The starting design was a 121-residue nanobody (VHH) modelled against a DUF1330 domain-containing protein from Pseudomonadota.

Target sequence: MAKAYLMALVKFTNQEQFKAEYGSKVADVFKLFGGHFLARTPIGIHHEGRPFDMHVIAEFPSLDKANKALESKEYLDIKKHRVGNSNIDYGTFVVIEGF

Starting nanobody: QVQLVESGGALVQPGGSLRLSCAASGFTYNSNYMRWYRQAPGKEREWVAGIYGEGGLKKYEDSVKGRFTISRDDARNTVYLQMNSLKPEDTAVYYCAKIGSGSDDWWYLYWGQGTQVTVSS

Predicted starting complex, target first:
Amino acid sequence: MAKAYLMALVKFTNQEQFKAEYGSKVADVFKLFGGHFLARTPIGIHHEGRPFDMHVIAEFPSLDKANKALESKEYLDIKKHRVGNSNIDYGTFVVIEGF
Amino acid sequence: QVQLVESGGALVQPGGSLRLSCAASGFTYNSNYMRWYRQAPGKEREWVAGIYGEGGLKKYEDSVKGRFTISRDDARNTVYLQMNSLKPEDTAVYYCAKIGSGSDDWWYLYWGQGTQVTVSS
Repeated sequence: MAKAYLMALVKFTNQEQFKAEYGSKVADVFKLFGGHFLARTPIGIHHEGRPFDMHVIAEFPSLDKANKALESKEYLDIKKHRVGNSNIDYGTFVVIEGF
Repeated sequence: QVQLVESGGALVQPGGSLRLSCAASGFTYNSNYMRWYRQAPGKEREWVAGIYGEGGLKKYEDSVKGRFTISRDDARNTVYLQMNSLKPEDTAVYYCAKIGSGSDDWWYLYWGQGTQVTVSS
């Protein structure tokens, strides 16, 4: 079954609140659906395009599992702290299917 | 205990130059991942330049390429931003930033209070 990858490129508007209310909690939420981070780091070496403050790759067992995680009550309870503490129009937040 | 102190901001005329300094203290100095950001009034903070890795790879935001140069002095735990050919659009508070040193801090940026750069006739 093809894996799925959540990719997020984040520009913070309030890094402290983002970390405290979202970042510190989201790994446990993803685990409920078999997800885990492959990368979660402010270290991104800019080559071209828009620069970001945080770079995320999470792996899920399938596209269905990834989408269920993002639609879950557990995720929706913390989602507002991602949306309210980052510039979502500058960044991106996407689930893609791997091979 | 982690402190970053920016200095060197001033009022300058268009076409002028400034050199900003960022002194780091309170943690093991690691110049591998130091950055400059800026924030203009009413705008979001934006990345300007970074210095990366042991080899000191330097990268710049497109609007400052060729005008700004990041550098470091590991002996003094200091990072610099040389700003030449300054334009009114460069007016902002400038911040240096460093990645935190703990496992819980590896994804968290620290920066100081900033230094004001004003480019005006």

All structures and changes in binding described here were computed rather than measured.

The nanobody sat across a helix and the neighbouring strands and loops of the target. In CDR3, W107 lay against target F12, F18, K19, G23 and M54, while D105 formed a salt bridge with target K19. Binder Y33, Y52, K59 and I99 covered the target loop running from P42 to H46, and binder R35 hydrogen-bonded to its backbone. The framework also took part: Y37 hydrogen-bonded to target D53, E44 engaged target K11 and N87, and W47 rested on target H46 and P51.

## Step 1: I99L

I99L against the baseline, at this point the starting design, left the predicted advantage with the baseline. In CDR3, I99 had rested on target P42 and I43. Leucine is the same size but branches farther from the backbone, which may have fitted less well in this setting, although the variant could not be placed reliably.

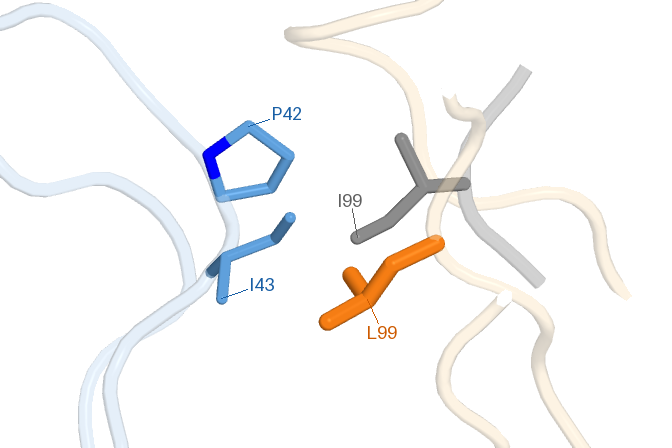
I99L beside target P42 and I43, with the old side chain in gray, the new one in orange and target residues in blue. Each close-up shows one of several predicted models, with close polar atoms joined by dashes; only those that persist from model to model count as bonds in the text.

## Step 2: G100I

The interaction made by the G100I variant kept about the predicted strength of the baseline. Neither residue at this CDR3 position made lasting contact with the target, and binder Y108 lost its contact with target E16 at no evident cost. Glycine stayed.

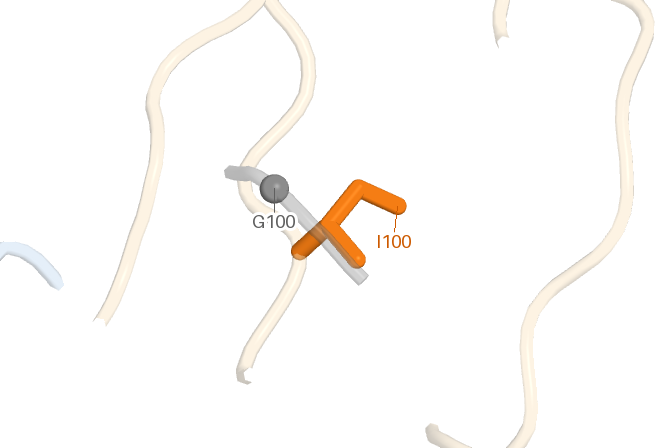
G100I, with no target residue near enough to be drawn.

## Step 3: Y33L

The Y33L mutation compromised predicted affinity and was dropped. The CDR1 tyrosine had lain against target I43. No dependable pose emerged for the variant, but a broad aromatic ring plausibly covers that hydrophobic side chain better than leucine does.

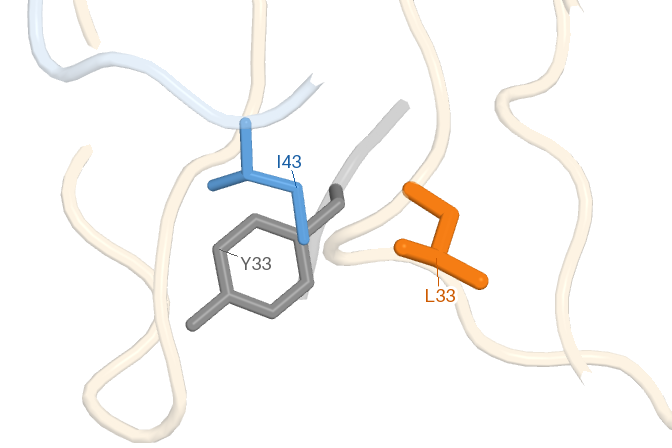
Y33L beside target I43.

## Step 4: G100I/W107P

Between G100I/W107P and the baseline, the prediction favored the baseline, which stood. Binder G100 had no stable contact, whereas W107 had spanned target F12, F18, K19, G23 and M54. The variant's placement was uncertain. Since G100I alone had been neutral, losing the large indole ring was the likelier cause.

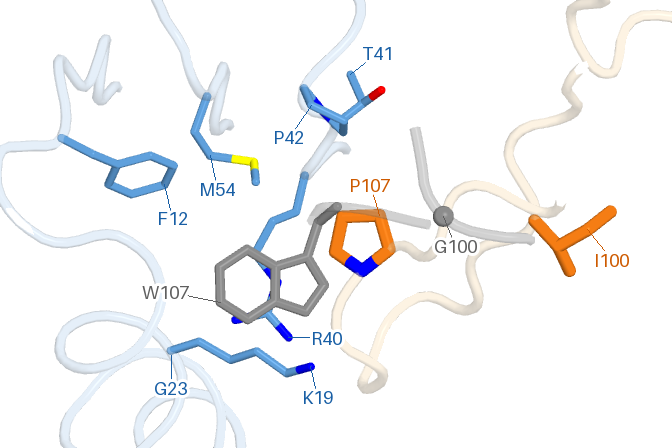
G100I/W107P with target F12, K19, G23, R40, T41, P42 and M54.

## Step 5: N30S/L109I

The N30S/L109I variant roughly matched the baseline in modelled strength and was not carried forward. Position 30 in CDR1 had no persistent contact either way. In CDR3, I109 preserved leucine's backbone hydrogen bond to target Q15 and its contact with target P42, and added packing against Q15. Possibly offsetting this, binder E44 stopped packing against target K11, and binder D105 lost its salt bridge to target K19.

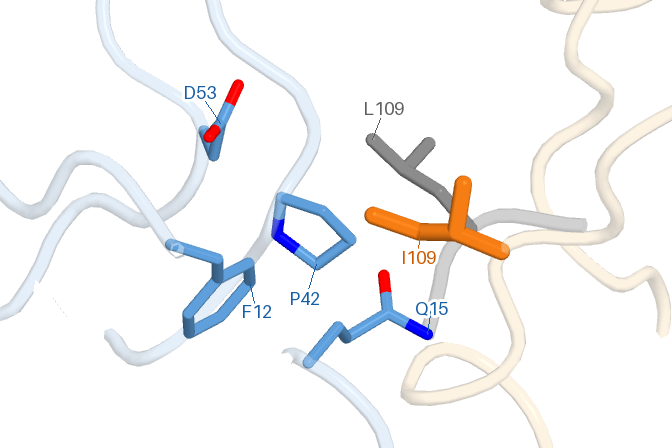
L109I among target F12, Q15, P42 and D53.

## Step 6: R35N

The R35N mutation lowered computed affinity and was discarded. In CDR1, R35 had hydrogen-bonded to the backbone of target P42. Asparagine can donate such bonds too but may be too short to reach; there was no trustworthy pose to confirm this.

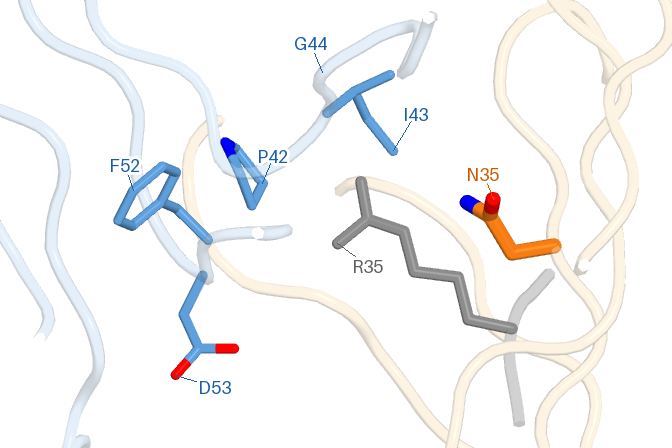
R35N with target P42, I43, G44, F52 and D53.

## Step 7: K59N/W106V

K59N/W106V against the baseline gave the predicted advantage to the variant, which became the new baseline. In CDR2, N59 kept lysine's contacts with target I45 and H46 and added a hydrogen bond to the H46 backbone, a role that suits a short amide. Binder D62 also gained a hydrogen bond to H46.

In CDR3, V106 lay on target P42 where tryptophan had lain on target R40, and binder L109 let go of P42. The new hydrogen bonds were a plausible source of the gain, but this step alone could not separate the mutations.

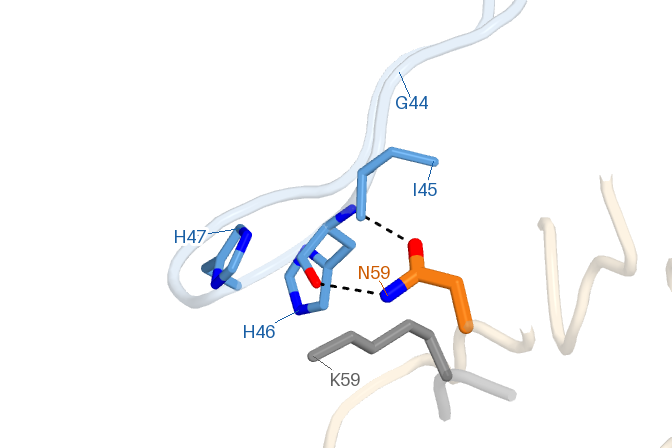
K59N beside target G44, I45, H46 and H47.

## Step 8: G100I

On the new baseline, G100I left the predicted strength of the interaction about the same and was not kept. Position 100 still did not engage the target. Binder Y108 traded target E16 for K19 and binder L109 regained target P42, while binder D105 lost its salt bridge and binder W107 lost target F12. These shifts apparently balanced out or mattered little.

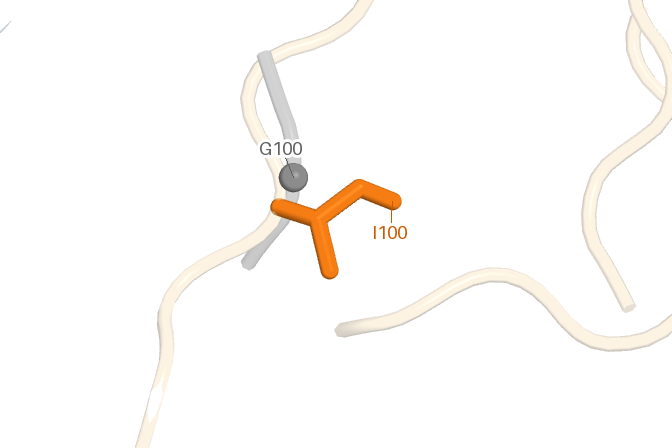
G100I, with no target residue within drawing range.

## Step 9: L57I/N59I

The L57I/N59I mutations severely compromised predicted affinity, and neither was retained. Both CDR2 residues had touched target I45, and N59 had also lain against target H46 and bonded to its backbone. An isoleucine side chain cannot make that bond, which may explain part of the loss. With no reliable pose and both changes made together, L57I could not be cleared.

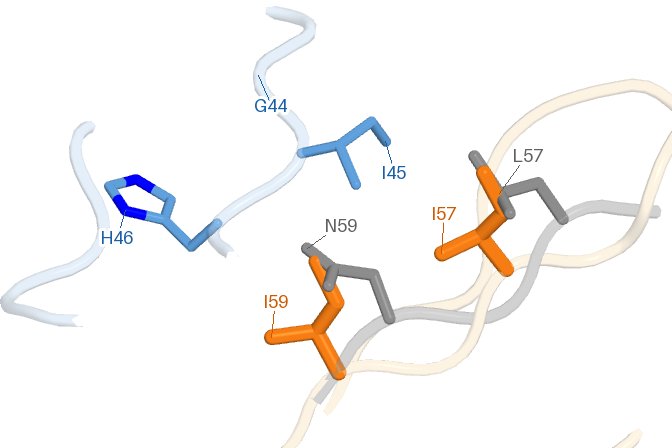
L57I/N59I beside target G44, I45 and H46.

## Step 10: D105N/Y108R

Set against D105N/Y108R, the baseline held a large predicted advantage and stayed. In CDR3, D105 had paired with target K19, and Y108 had leaned on target E16. The variant found no convincing pose. Removing a negative charge and adding a positive one near the target's lysine may have been unfavorable, as may losing the aromatic ring.

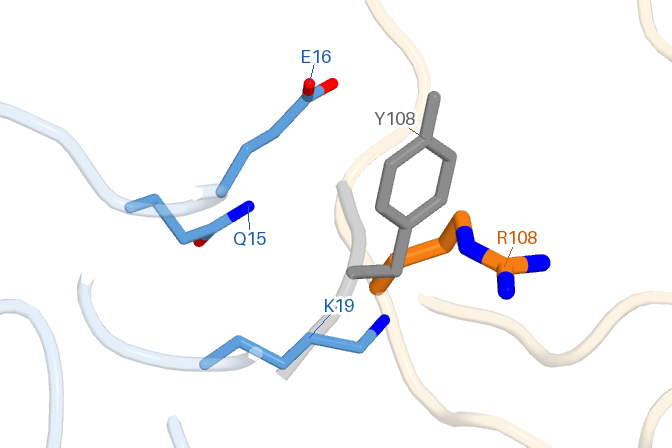
Y108R laid onto the earlier design's pose, with target Q15, E16 and K19.

## Step 11: V106W

The interaction made by the V106W variant gained predicted strength over the baseline, and the reversion was carried forward. Valine had reached only target P42, while the larger tryptophan covered T41 as well. Binder Y108 and L109 both gained packing against target Q15. The design now differed from the start by K59N alone, which identified that mutation as the useful part of step 7.

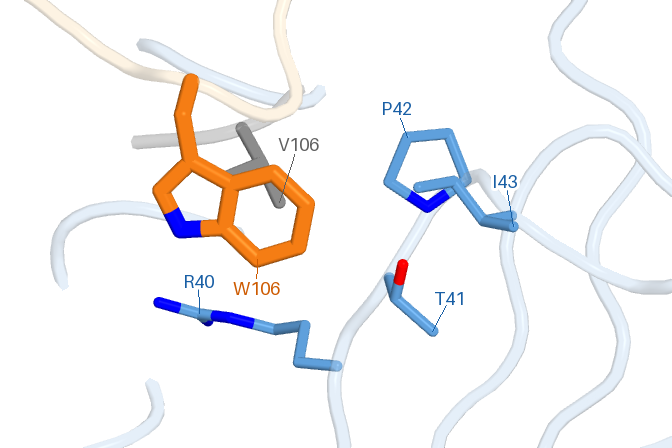
V106W beside target R40, T41, P42 and I43.

## Step 12: R35K/N59D/D105N

The R35K/N59D/D105N mutations reduced expected affinity and were set aside. Binder K35 kept the hydrogen bond to the target P42 backbone but lacked arginine's packing there, and binder W106 also came off P42. Binder D59 reproduced asparagine's contacts. Binder N105, being neutral, gave up the salt bridge to target K19 and only grazed target R40. The lost charge pair and packing could each have contributed.

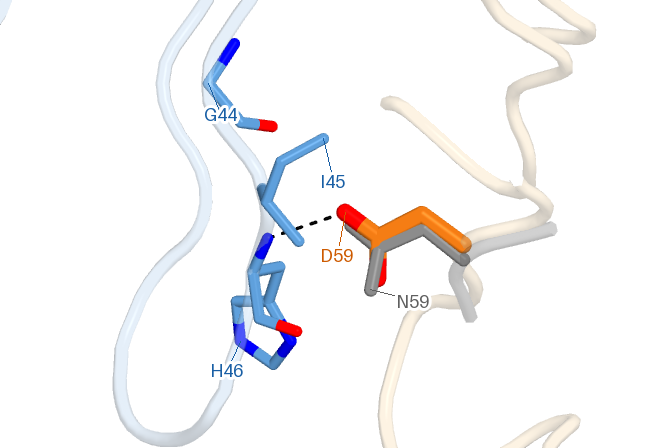
N59D beside target G44, I45 and H46.

## Step 13: I99L/W107P/L109I

Between I99L/W107P/L109I and the baseline, the prediction favored the variant, and all three mutations were adopted. Binder L99 held the same target residues as isoleucine, P42 and I43. Binder P107 sat on target P42, leaving tryptophan's site on target F12, K19 and M54. Binder I109 replaced leucine's packing against target Q15 with a backbone hydrogen bond and reached target D53.

The pose also shifted. Binder R35 moved its hydrogen bonding from the backbone of target P42 to that of G44 and F52, and binder Y33 picked up target I45 as binder L57 and N59 left it. I99L and a variant carrying W107P had both fared worse earlier, so the benefit probably depended on the combination and its altered seating.

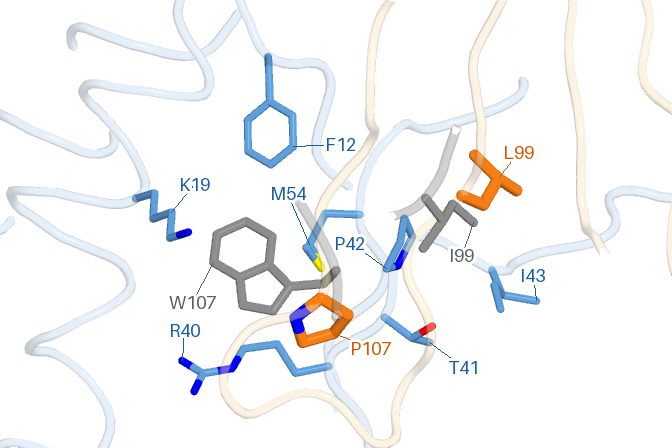
W107P and I99L with target F12, K19, R40, T41, P42, I43 and M54.

## Step 14: W106G/P107N

The W106G/P107N variant made a stronger modelled interaction than the baseline and replaced it. In the shifted pose, binder W106 had rested on target K19 and G23, and binder P107 on target P42. The new glycine only brushed K19, and the asparagine only brushed target P42 and M54. These sparser contacts do not explain the gain. One possibility is that a more flexible CDR3 settled more easily against the target.

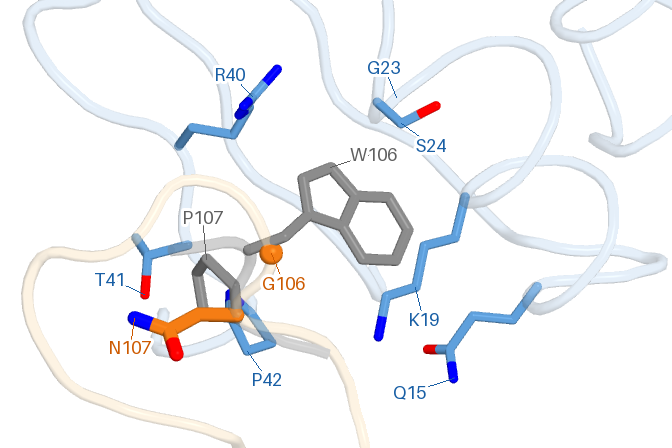
W106G/P107N with target Q15, K19, G23, S24, R40, T41 and P42.

## Step 15: R35G/Y108F

The R35G/Y108F mutations sharply cut predicted affinity and were rejected. Binder Y108 had by now come to lie against target F12, Q15, F18, K19 and M54, much of the patch once held by binder W107. Phenylalanine kept the ring but lacked the hydroxyl, while glycine removed the arginine that bonded to the backbone of target G44 and F52. R35G was chemically the more drastic change, but the variant could not be positioned with confidence and neither mutation was isolated.

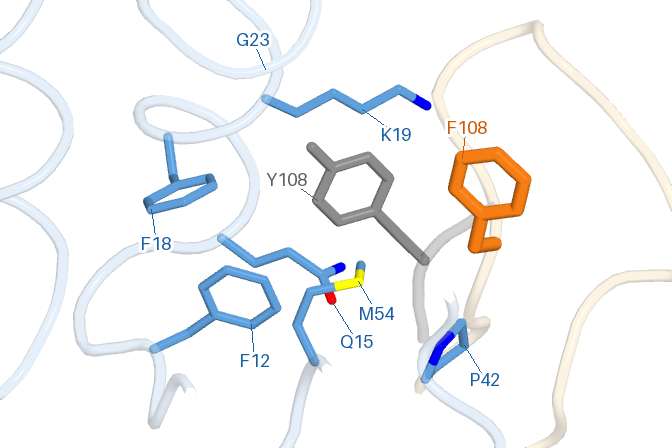
Y108F laid onto the earlier design's pose, with target F12, Q15, F18, K19, G23, P42 and M54.

## Step 16: R35V

R35V against the baseline left the predicted advantage with the baseline, so arginine stayed. Valine made no consistent contact in place of the hydrogen bonds to target G44 and F52. Together with the other replacements at this position, this suggested that the target backbone is best served by arginine's reach and multiple donors.

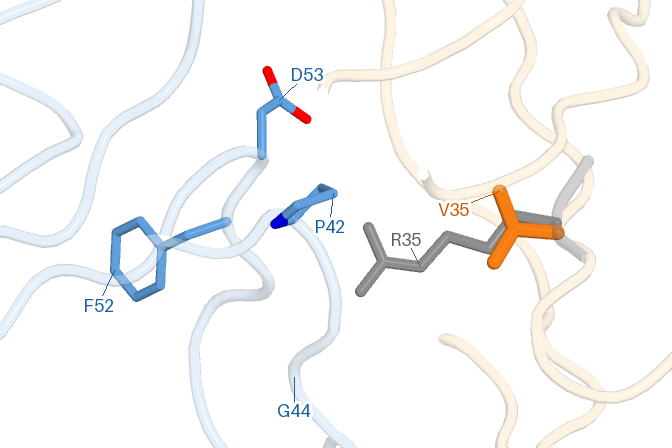
R35V with target P42, G44, F52 and D53.

## The resulting design and what the target favors

The best design came from step 14 and carried K59N/I99L/W106G/P107N/L109I. It was predicted to bind far better than the start, with moderate confidence in the modelled interface.

Final nanobody: QVQLVESGGALVQPGGSLRLSCAASGFTYNSNYMRWYRQAPGKEREWVAGIYGEGGLKNYEDSVKGRFTISRDDARNTVYLQMNSLKPEDTAVYYCAKLGSGSDDGNYIYWGQGTQVTVSS

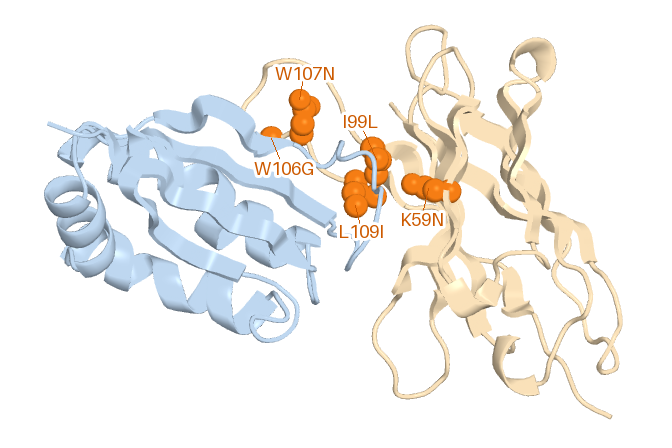
The whole final complex, with the target in pale blue, the binder in pale orange and side chains that differ from the start as orange spheres.

The predictions favor a binder that grips the target's P42 to H46 loop with both hydrogen bonds and hydrophobic cover. Binder position 35 suits arginine, reaching the backbone of target G44 and F52, and position 59 suits asparagine, bonding to the backbone of target H46. Binder Y33, Y52 and an aliphatic residue at 99 cover target P42, I43 and I45.

They also favor an aromatic CDR3 residue on the target patch around F12, F18 and M54, first W107 and finally Y108. Nearby, binder D105 offers an acid to target K19 or, in the final pose, R40, and binder I109 links target Q15, P42 and D53. Framework Y37, E44 and W47 kept their contacts from start to finish, though they were never varied.

The changes to avoid, by these predictions, are replacing binder R35 or putting leucine at 33. A hydrophobic residue at 59, loss of the charge at 105 and substitution of Y108 are also suspect, although each appeared only in combinations. Added bulk at 100 offered nothing. Binder positions 99, 106, 107 and 109 are best judged together, because their favored side chains appeared to depend on one another and on the pose.